# A helical minibinder against a PTS sugar transporter IIA subunit

The starting design was a 64-residue minibinder that laid two helices and an N-terminal loop across PTS sugar transporter subunit IIA from Lachnospiraceae.

Target: MLKDILAGRIQIADKAENWKKAIAMVIEPMQKDGVVEGRYLQAIYENVAVNGDYFIIMPEFAMPHTRPEYGALKNGLSLLKLREPVTFSSGQKVSYLIGIAATDSDAHVDTLAELVDVLMDEEVLEKLKNADSVEELQEVFA

Starting design: MSLYGITPRELVARVLRLFYIQYGGEEPLEGESEEERRERVRRDQRVFARLRRLLIERAERAEQ

The predicted pose of the binder on its target:
């Protein structure tokens, strides 16, 4: 269940200064909780430098992450909703960042499949859009 | 279909591409032995096939 993997790592902020800061903000709770090492964030930035904004899989939604070998210690998720979208280098705007850590590719698949179910659910997306507090966001995944 | 104007097939294609970018490389990782590399590549290929099946099924269901 996504709720269990999130483990309360849910944030709302008015904005992020830029896309690098937005990624740092969504990864920070996982680093604080020991889900990822400090080097995980830098590895994500390196992926962006090489591959561009490949993890923007849907308008408004980015899923920053990298391989477990670059510092994933546990399976985890982190959600950041921005009231004002941040613009990535491609020009795409993002209001929802979902940081992902998986210890292996099997765990990653299961998490991605559950996230796809969420992104295909218009009722869930509407609840995400309308949530204006951390508590309301948590209820979307309850 | 989609609140943001993409189809279920497009979403699945983007997620599969994301996984391929992360897990599709065959080059050695830093500090990885050749045996470890071979095991990783084989595992990742099996796992990718599983993901592809799961997500294609979801996209087909959403179109009905």
């Amino acid at each position: 269940m996504l709720k269990d993997i999130l483990a309360g790592r849910i944030q709302i902020a008015d904005k992020a200064e830029n896309w690098k800061k937005a990624i740092a903000m969504v990864i920070e709770p996982m680093q604080k909780d020991g889900v990822v090492e400090g080097r995980y964030l830098q590895a994500i930035y390196e992926n962006v430098a090489v591959n561009g904004d490949y993890f923007i899989i849907m308008p408004e939604f980015a899923m920053p992450h990298t391989r477990p070998e670059y510092g994933a210690l546990k399976n985890g998720l982190s959600l950041l909703k921005l009231r004002e979208p941040v613009t990535f280098s491609s020009g795409q705007k993002v209001s929802y960042l979902i940081g992902i850590a998986a210890t292996d590719s099997d765990a990653h698949v299961d998490t991605l499949a559950e996230l796809v179910d969420v992104l295909m659910d218009e009722e869930v997306l509407e609840k995400l859009k309308n949530a204006d507090s951390v508590e309301e966001l948590q209820e979307v995944f309850a | 279909m989609s609140l943001y104007g993409i189809t279920p097939r497009e979403l699945v294609a983007r997620v599969l591409r994301l996984f391929y970018i992360q897990y599709g490389g065959e080059e050695p990782l830093e500090g990885e032995s050749e045996e470890e590399r071979r095991e990783r590549v084989r595992r990742d290929q099996r796992v990718f096939a599983r993901l592809r099946r799961l997500l294609i099924e979801r996209a087909e269901r959403a179109e009905q």

The binder's loop rested near target Met58 and Leu125. Helix 1 ran along a hydrophobic surface including target Ile57 and Leu112, ending in polar contacts around target Tyr54 and Arg67. Helix 2 formed salt bridges with target Arg67, Asp106, Asp110 and Asp117.

All structures and binding effects here were predictions rather than measurements, and may be mistaken. Each candidate was compared with the template, meaning the best design up to that point.

## The outer contacts and the target's Ile57 loop

The first candidate, L29A+R50K+A59P, had greatly reduced predicted binding. It could not be placed reliably on the target, so its contacts were unknown. Binder Arg50 had paired with target Asp106 and Asp110, and proline can disrupt a helix, but no single swap could be blamed.

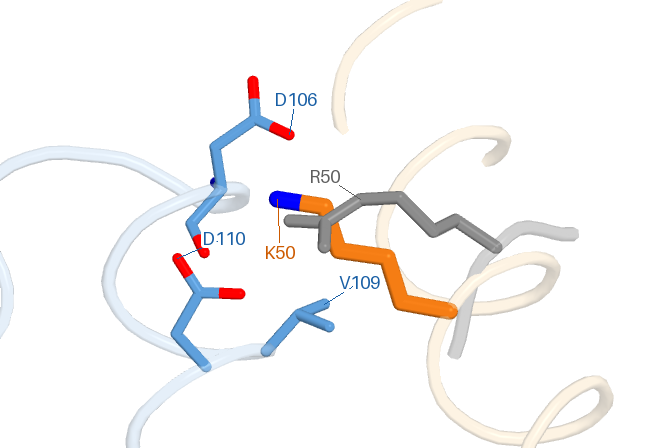
R50K overlaid on the template's pose near target Asp106, Val109 and Asp110, with the old side chain gray, the new one orange and target residues blue. Only one of the repeated predictions is pictured each time, with dashes for its possible hydrogen bonds; the description keeps to bonds found in a majority of the models.

S2N+L3N+R50F left predicted binding essentially unchanged. The new asparagines hydrogen-bonded to the backbones of target Leu119 and Glu122, while binder Phe50 gave up the arginine's salt bridges. Gains and losses may have cancelled, and the template stayed.

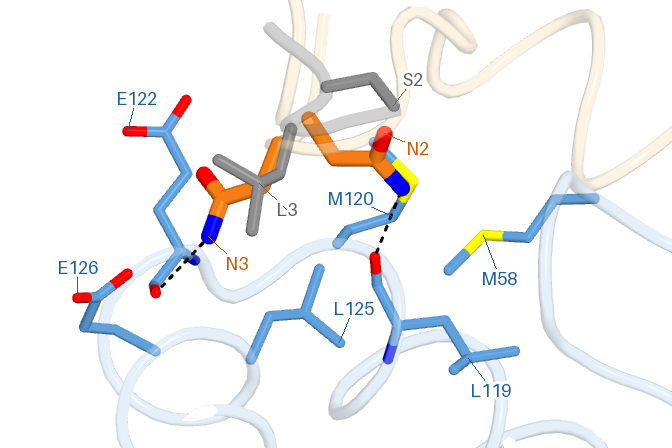
S2N and L3N near target Leu119, Met120, Glu122 and Leu125.

With Y4F, predicted binding was also about the same. The ring remained against target Met58, Pro59, Phe61 and Leu125 and added Glu60 and Lys129, suggesting that the hydroxyl was dispensable. The swap was not kept.

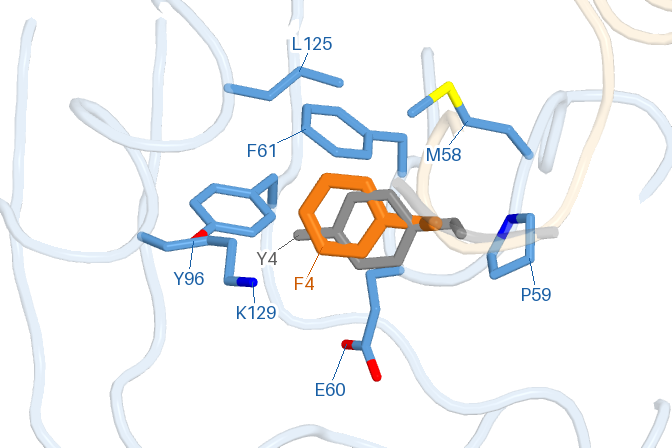
Y4F among target Met58, Pro59, Phe61 and Leu125.

R14N improved predicted binding and became the template. In helix 1, arginine had simply leaned against target Ile57; asparagine kept that contact and hydrogen-bonded to its backbone. A short amide seemed well suited to this loop edge. Binder Leu3 also gained a backbone hydrogen bond to target Glu122.

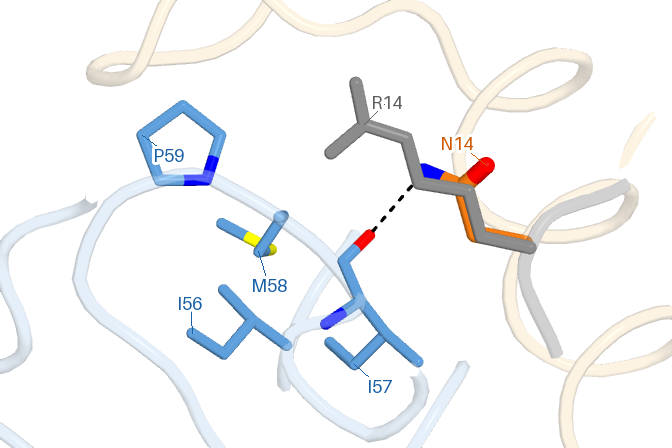
R14N beside target Ile57, Met58 and Pro59.

## The hydrophobic faces of the helices

M1N+F19L+L51F underperformed badly in silico. Binder position 19 left target His108 for Val109 and Leu112, where the enlarged binder Phe51 also sat, so crowding was possible. Binder Asn1 made no lasting contact, and Leu3 lost its backbone hydrogen bond.

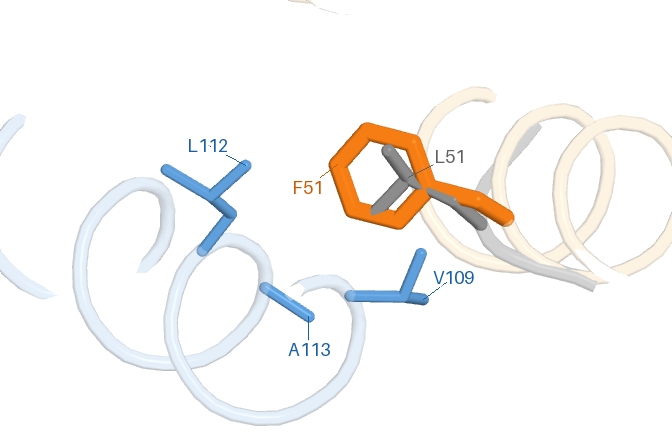
L51F against target Val109, Leu112 and Ala113.

The candidate L11Y+F19R was expected to be a weaker binder. Binder Tyr11 reached further, to target Val116 and Met120, and binder Arg19 hydrogen-bonded to target Ser105 and His108. The cost of burying polar groups may have outweighed these additions, and the binder's N-terminal loop again lost contacts.

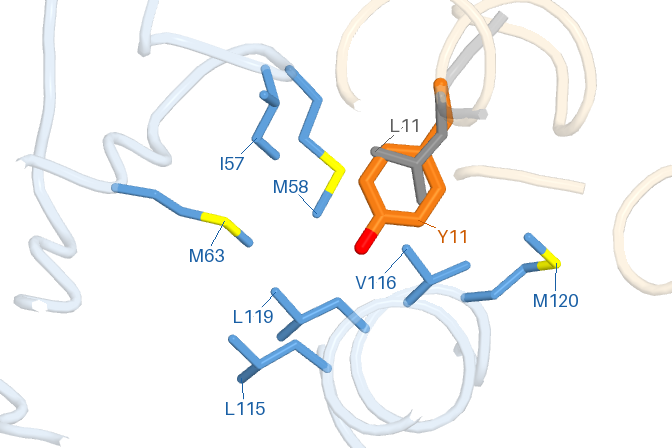
L11Y among target Ile57, Met58, Val116, Leu119 and Met120.

Predicted binding was sharply reduced by R40Q+L54H+R58Y, all in helix 2. Gln40 removed a positive charge near target Arg67, and His54 met target Ala113. Tyr58, however, traded a salt bridge with target Asp117 for a hydrogen bond to its backbone, plausibly part of the cost.

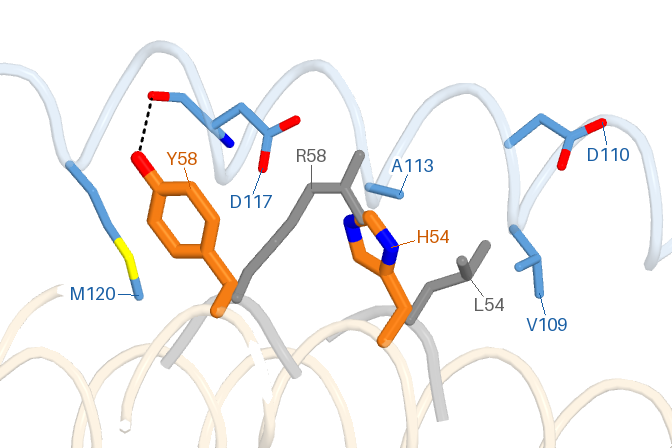
R58Y and L54H near target Ala113, Asp117 and Met120.

I21V made no real difference to predicted binding and was not retained. Valine still touched target Asn51 and Tyr54, so a slightly smaller branched side chain apparently sufficed here in helix 1.

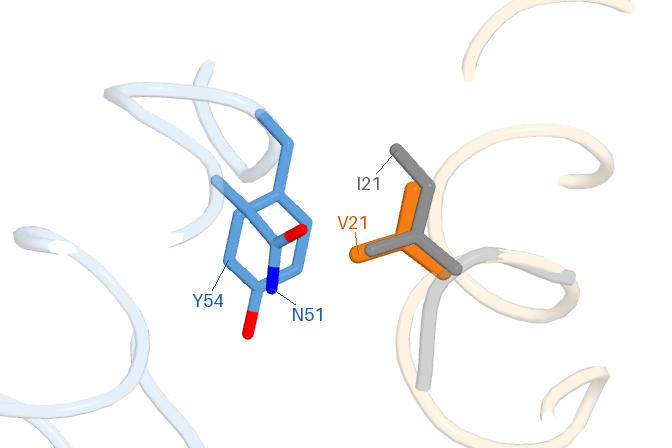
I21V beside target Asn51 and Tyr54.

L54M performed on a par with the template in silico and was set aside. Methionine firmed up a marginal helix 2 contact with target Val109, to no evident benefit.

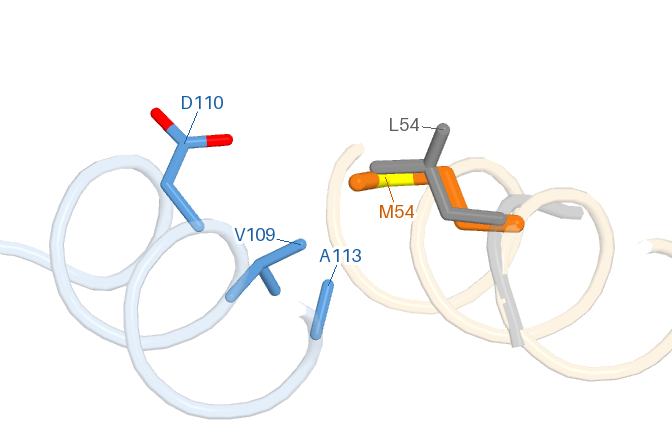
L54M near target Val109, Asp110 and Ala113.

## Around target His65, His108 and Met120

Y4F+L18M+Q22N outperformed the template in silico, and all three swaps were carried forward. The flexible binder Met18 kept leucine's partners and added target Met63. Binder Asn22 preserved the hydrogen bonds to target Asn47, Tyr54 and Arg67 and added one to His65. Since Y4F changed no partners and had been neutral alone, the helix 1 pair was the likelier source of the gain.

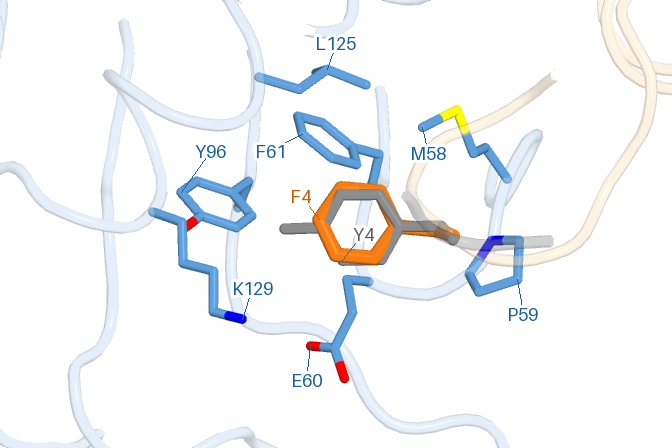
Y4F near target Met58, Glu60, Phe61 and Leu125.

F19K+R40M+A62G reduced predicted binding. Binder Phe19 had covered target His108 and Val109; lysine instead hydrogen-bonded to target His65 and His108 and lay along Leu112. A charge may have been unwelcome in that partly hydrophobic site. The other swapped residues only grazed the target, though glycine could have loosened helix 2.

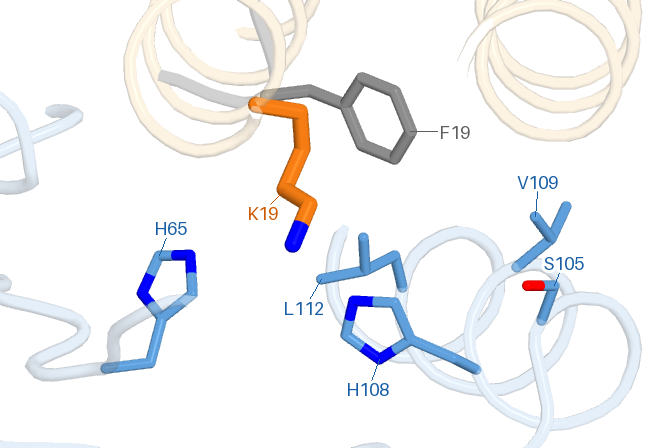
F19K among target His65, His108, Val109 and Leu112.

For P8M, at the start of helix 1, predicted binding was about unchanged, so the template stood. Methionine kept target Met120 and reached Val116, but binder Val15 lost its own contact with that valine, suggesting a mere redistribution.

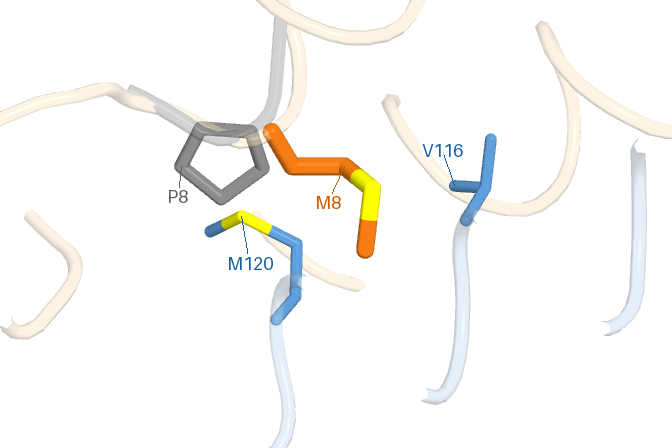
P8M beside target Val116 and Met120.

F19I+A62I underperformed in silico. Binder Ile19 touched target Leu112 in place of His108 and Val109, while binder Ile62 met target Met120 and binder Arg58 lost it. Every candidate replacing Phe19 had now fallen behind, which hinted that the ring mattered, although other swaps always accompanied its loss.

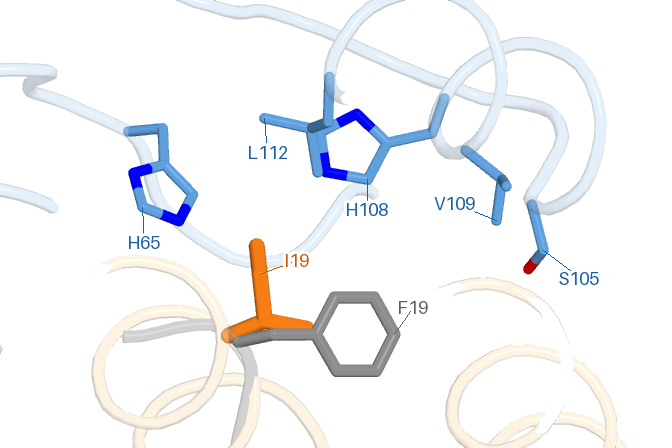
F19I near target His108, Val109 and Leu112.

## The end of helix 1 and the middle of helix 2

I21G+L51I was expected to be a much weaker binder. Binder Gly21 lost target Tyr54 and scarcely reached Asn51, while binder Ile51 retained target Val109 and Leu112. Glycine removed a packing surface and may also have destabilized helix 1.

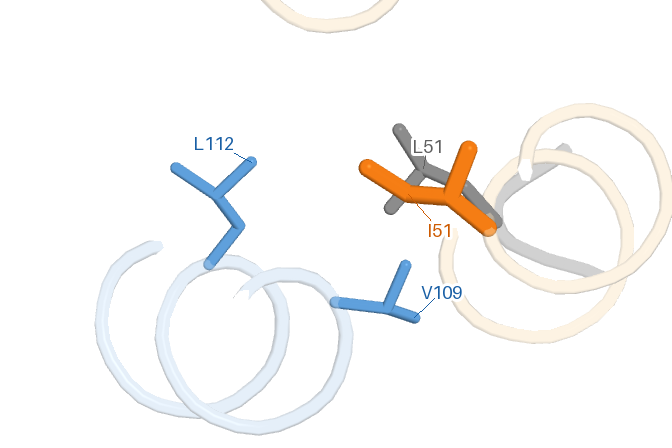
L51I against target Val109 and Leu112.

With M18L+Y23S+R46H, predicted binding was reduced. Binder Leu18 gave up target Met63, and binder His46 lost the arginine's salt bridge to target Asp106. Binder Ser23 was too small to span target Arg67, Pro68, Ser105 and His108 as tyrosine had. Any of these losses could have contributed.

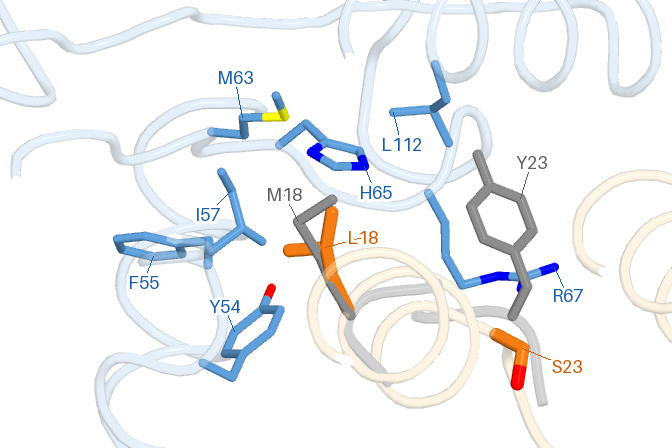
M18L and Y23S near target Tyr54, Met63, His65 and Arg67.

L51I alone underperformed the template in silico. Its partners remained target Val109 and Leu112, so its own contacts did not explain the drop, although binder Val47 lost touch with that valine. Branching near the backbone may have fitted helix 2 less well. The larger drop with I21G+L51I suggested that glycine had carried its own cost.

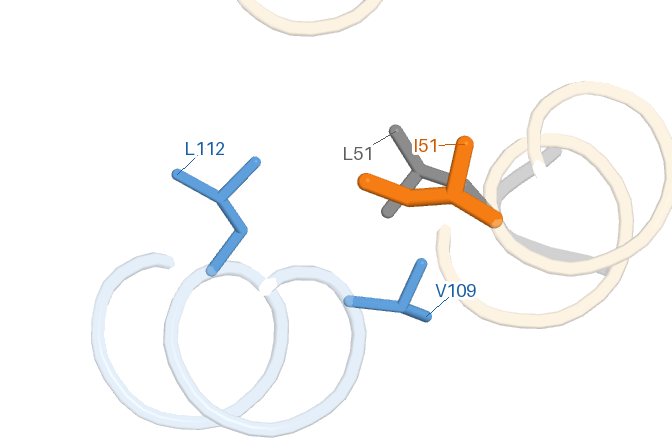
L51I as a single swap, beside target Val109 and Leu112.

## The N-terminal loop and the patch at target Ser105

L3H+P8L+D44Y gave a candidate expected to bind more weakly. Binder His3 hydrogen-bonded to the backbone of target Met120, which binder Leu8 touched as proline had. Binder Tyr44 lost both the salt bridge to target Arg67 and the hydrogen bond to Ser105. That was a plausible cause, since the aspartate probably also eased repulsion between target Arg67 and nearby binder arginines.

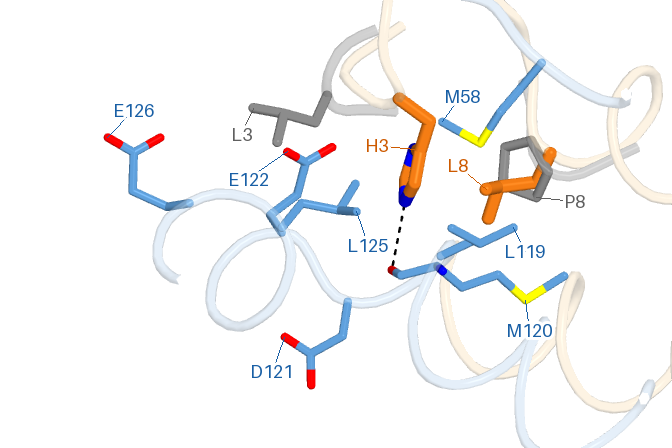
L3H and P8L near target Met120, Glu122 and Leu125.

S2N+V47A improved predicted binding and became the template. Binder Ser2 had hardly engaged the target, whereas Asn2 hydrogen-bonded to the backbone of target Leu119 and touched Leu125; binder Leu3 also regained its backbone bond to target Glu122. Binder Ala47 kept target Ser105 but released Asp106 and Val109. A better-anchored loop or relieved crowding could have helped, but neither swap was tested alone, and S2N had earlier appeared in a neutral candidate.

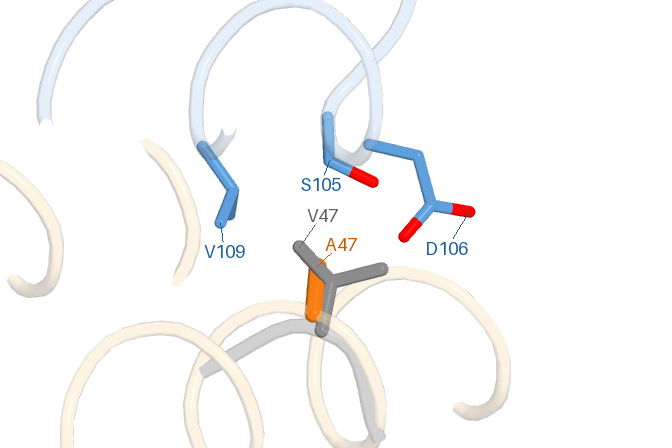
V47A beside target Ser105, Asp106 and Val109.

## The whole interface

That candidate was the best overall, carrying S2N+Y4F+R14N+L18M+Q22N+V47A. Its interface was modelled with confidence, and it was expected to be a much stronger binder than the starting design.

Final design: MNLFGITPRELVANVLRMFYINYGGEEPLEGESEEERRERVRRDQRAFARLRRLLIERAERAEQ

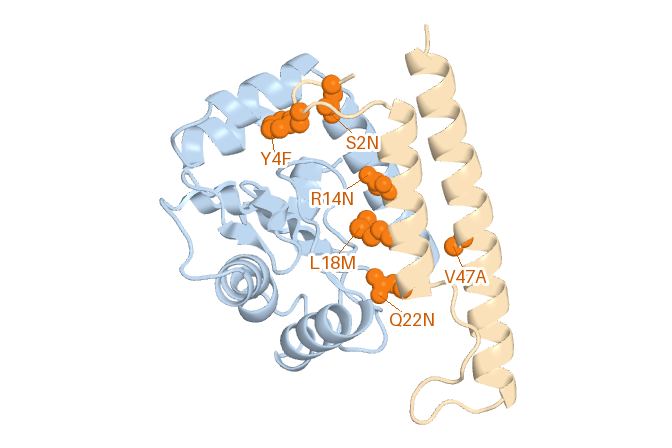
The final complex, with the target pale blue, the binder pale orange and side chains that differ from the start as orange spheres.

The predictions favored a hydrophobic core edged with short hydrogen-bonding side chains. On the binder, that meant Leu11, Val15 and Met18 around target Ile57, leucine at 51, a branched side chain at 21, and aromatic rings at 4, 19 and 23. Binder asparagines at 2 and 14 reached target backbone, and another at 22 joined target Asn47, Tyr54 and His65; only the benefit of Asn14 was isolated. Binder Asp44 and Arg58 supplied charges complementary to target Arg67 and Asp117.

The predictions disfavored isoleucine at binder position 51. With less certainty, because the swaps came in groups, they also argued against replacing Phe19, stripping down positions 21 or 23, breaking the salt bridges at 44 and 58, and putting proline or glycine within the helices.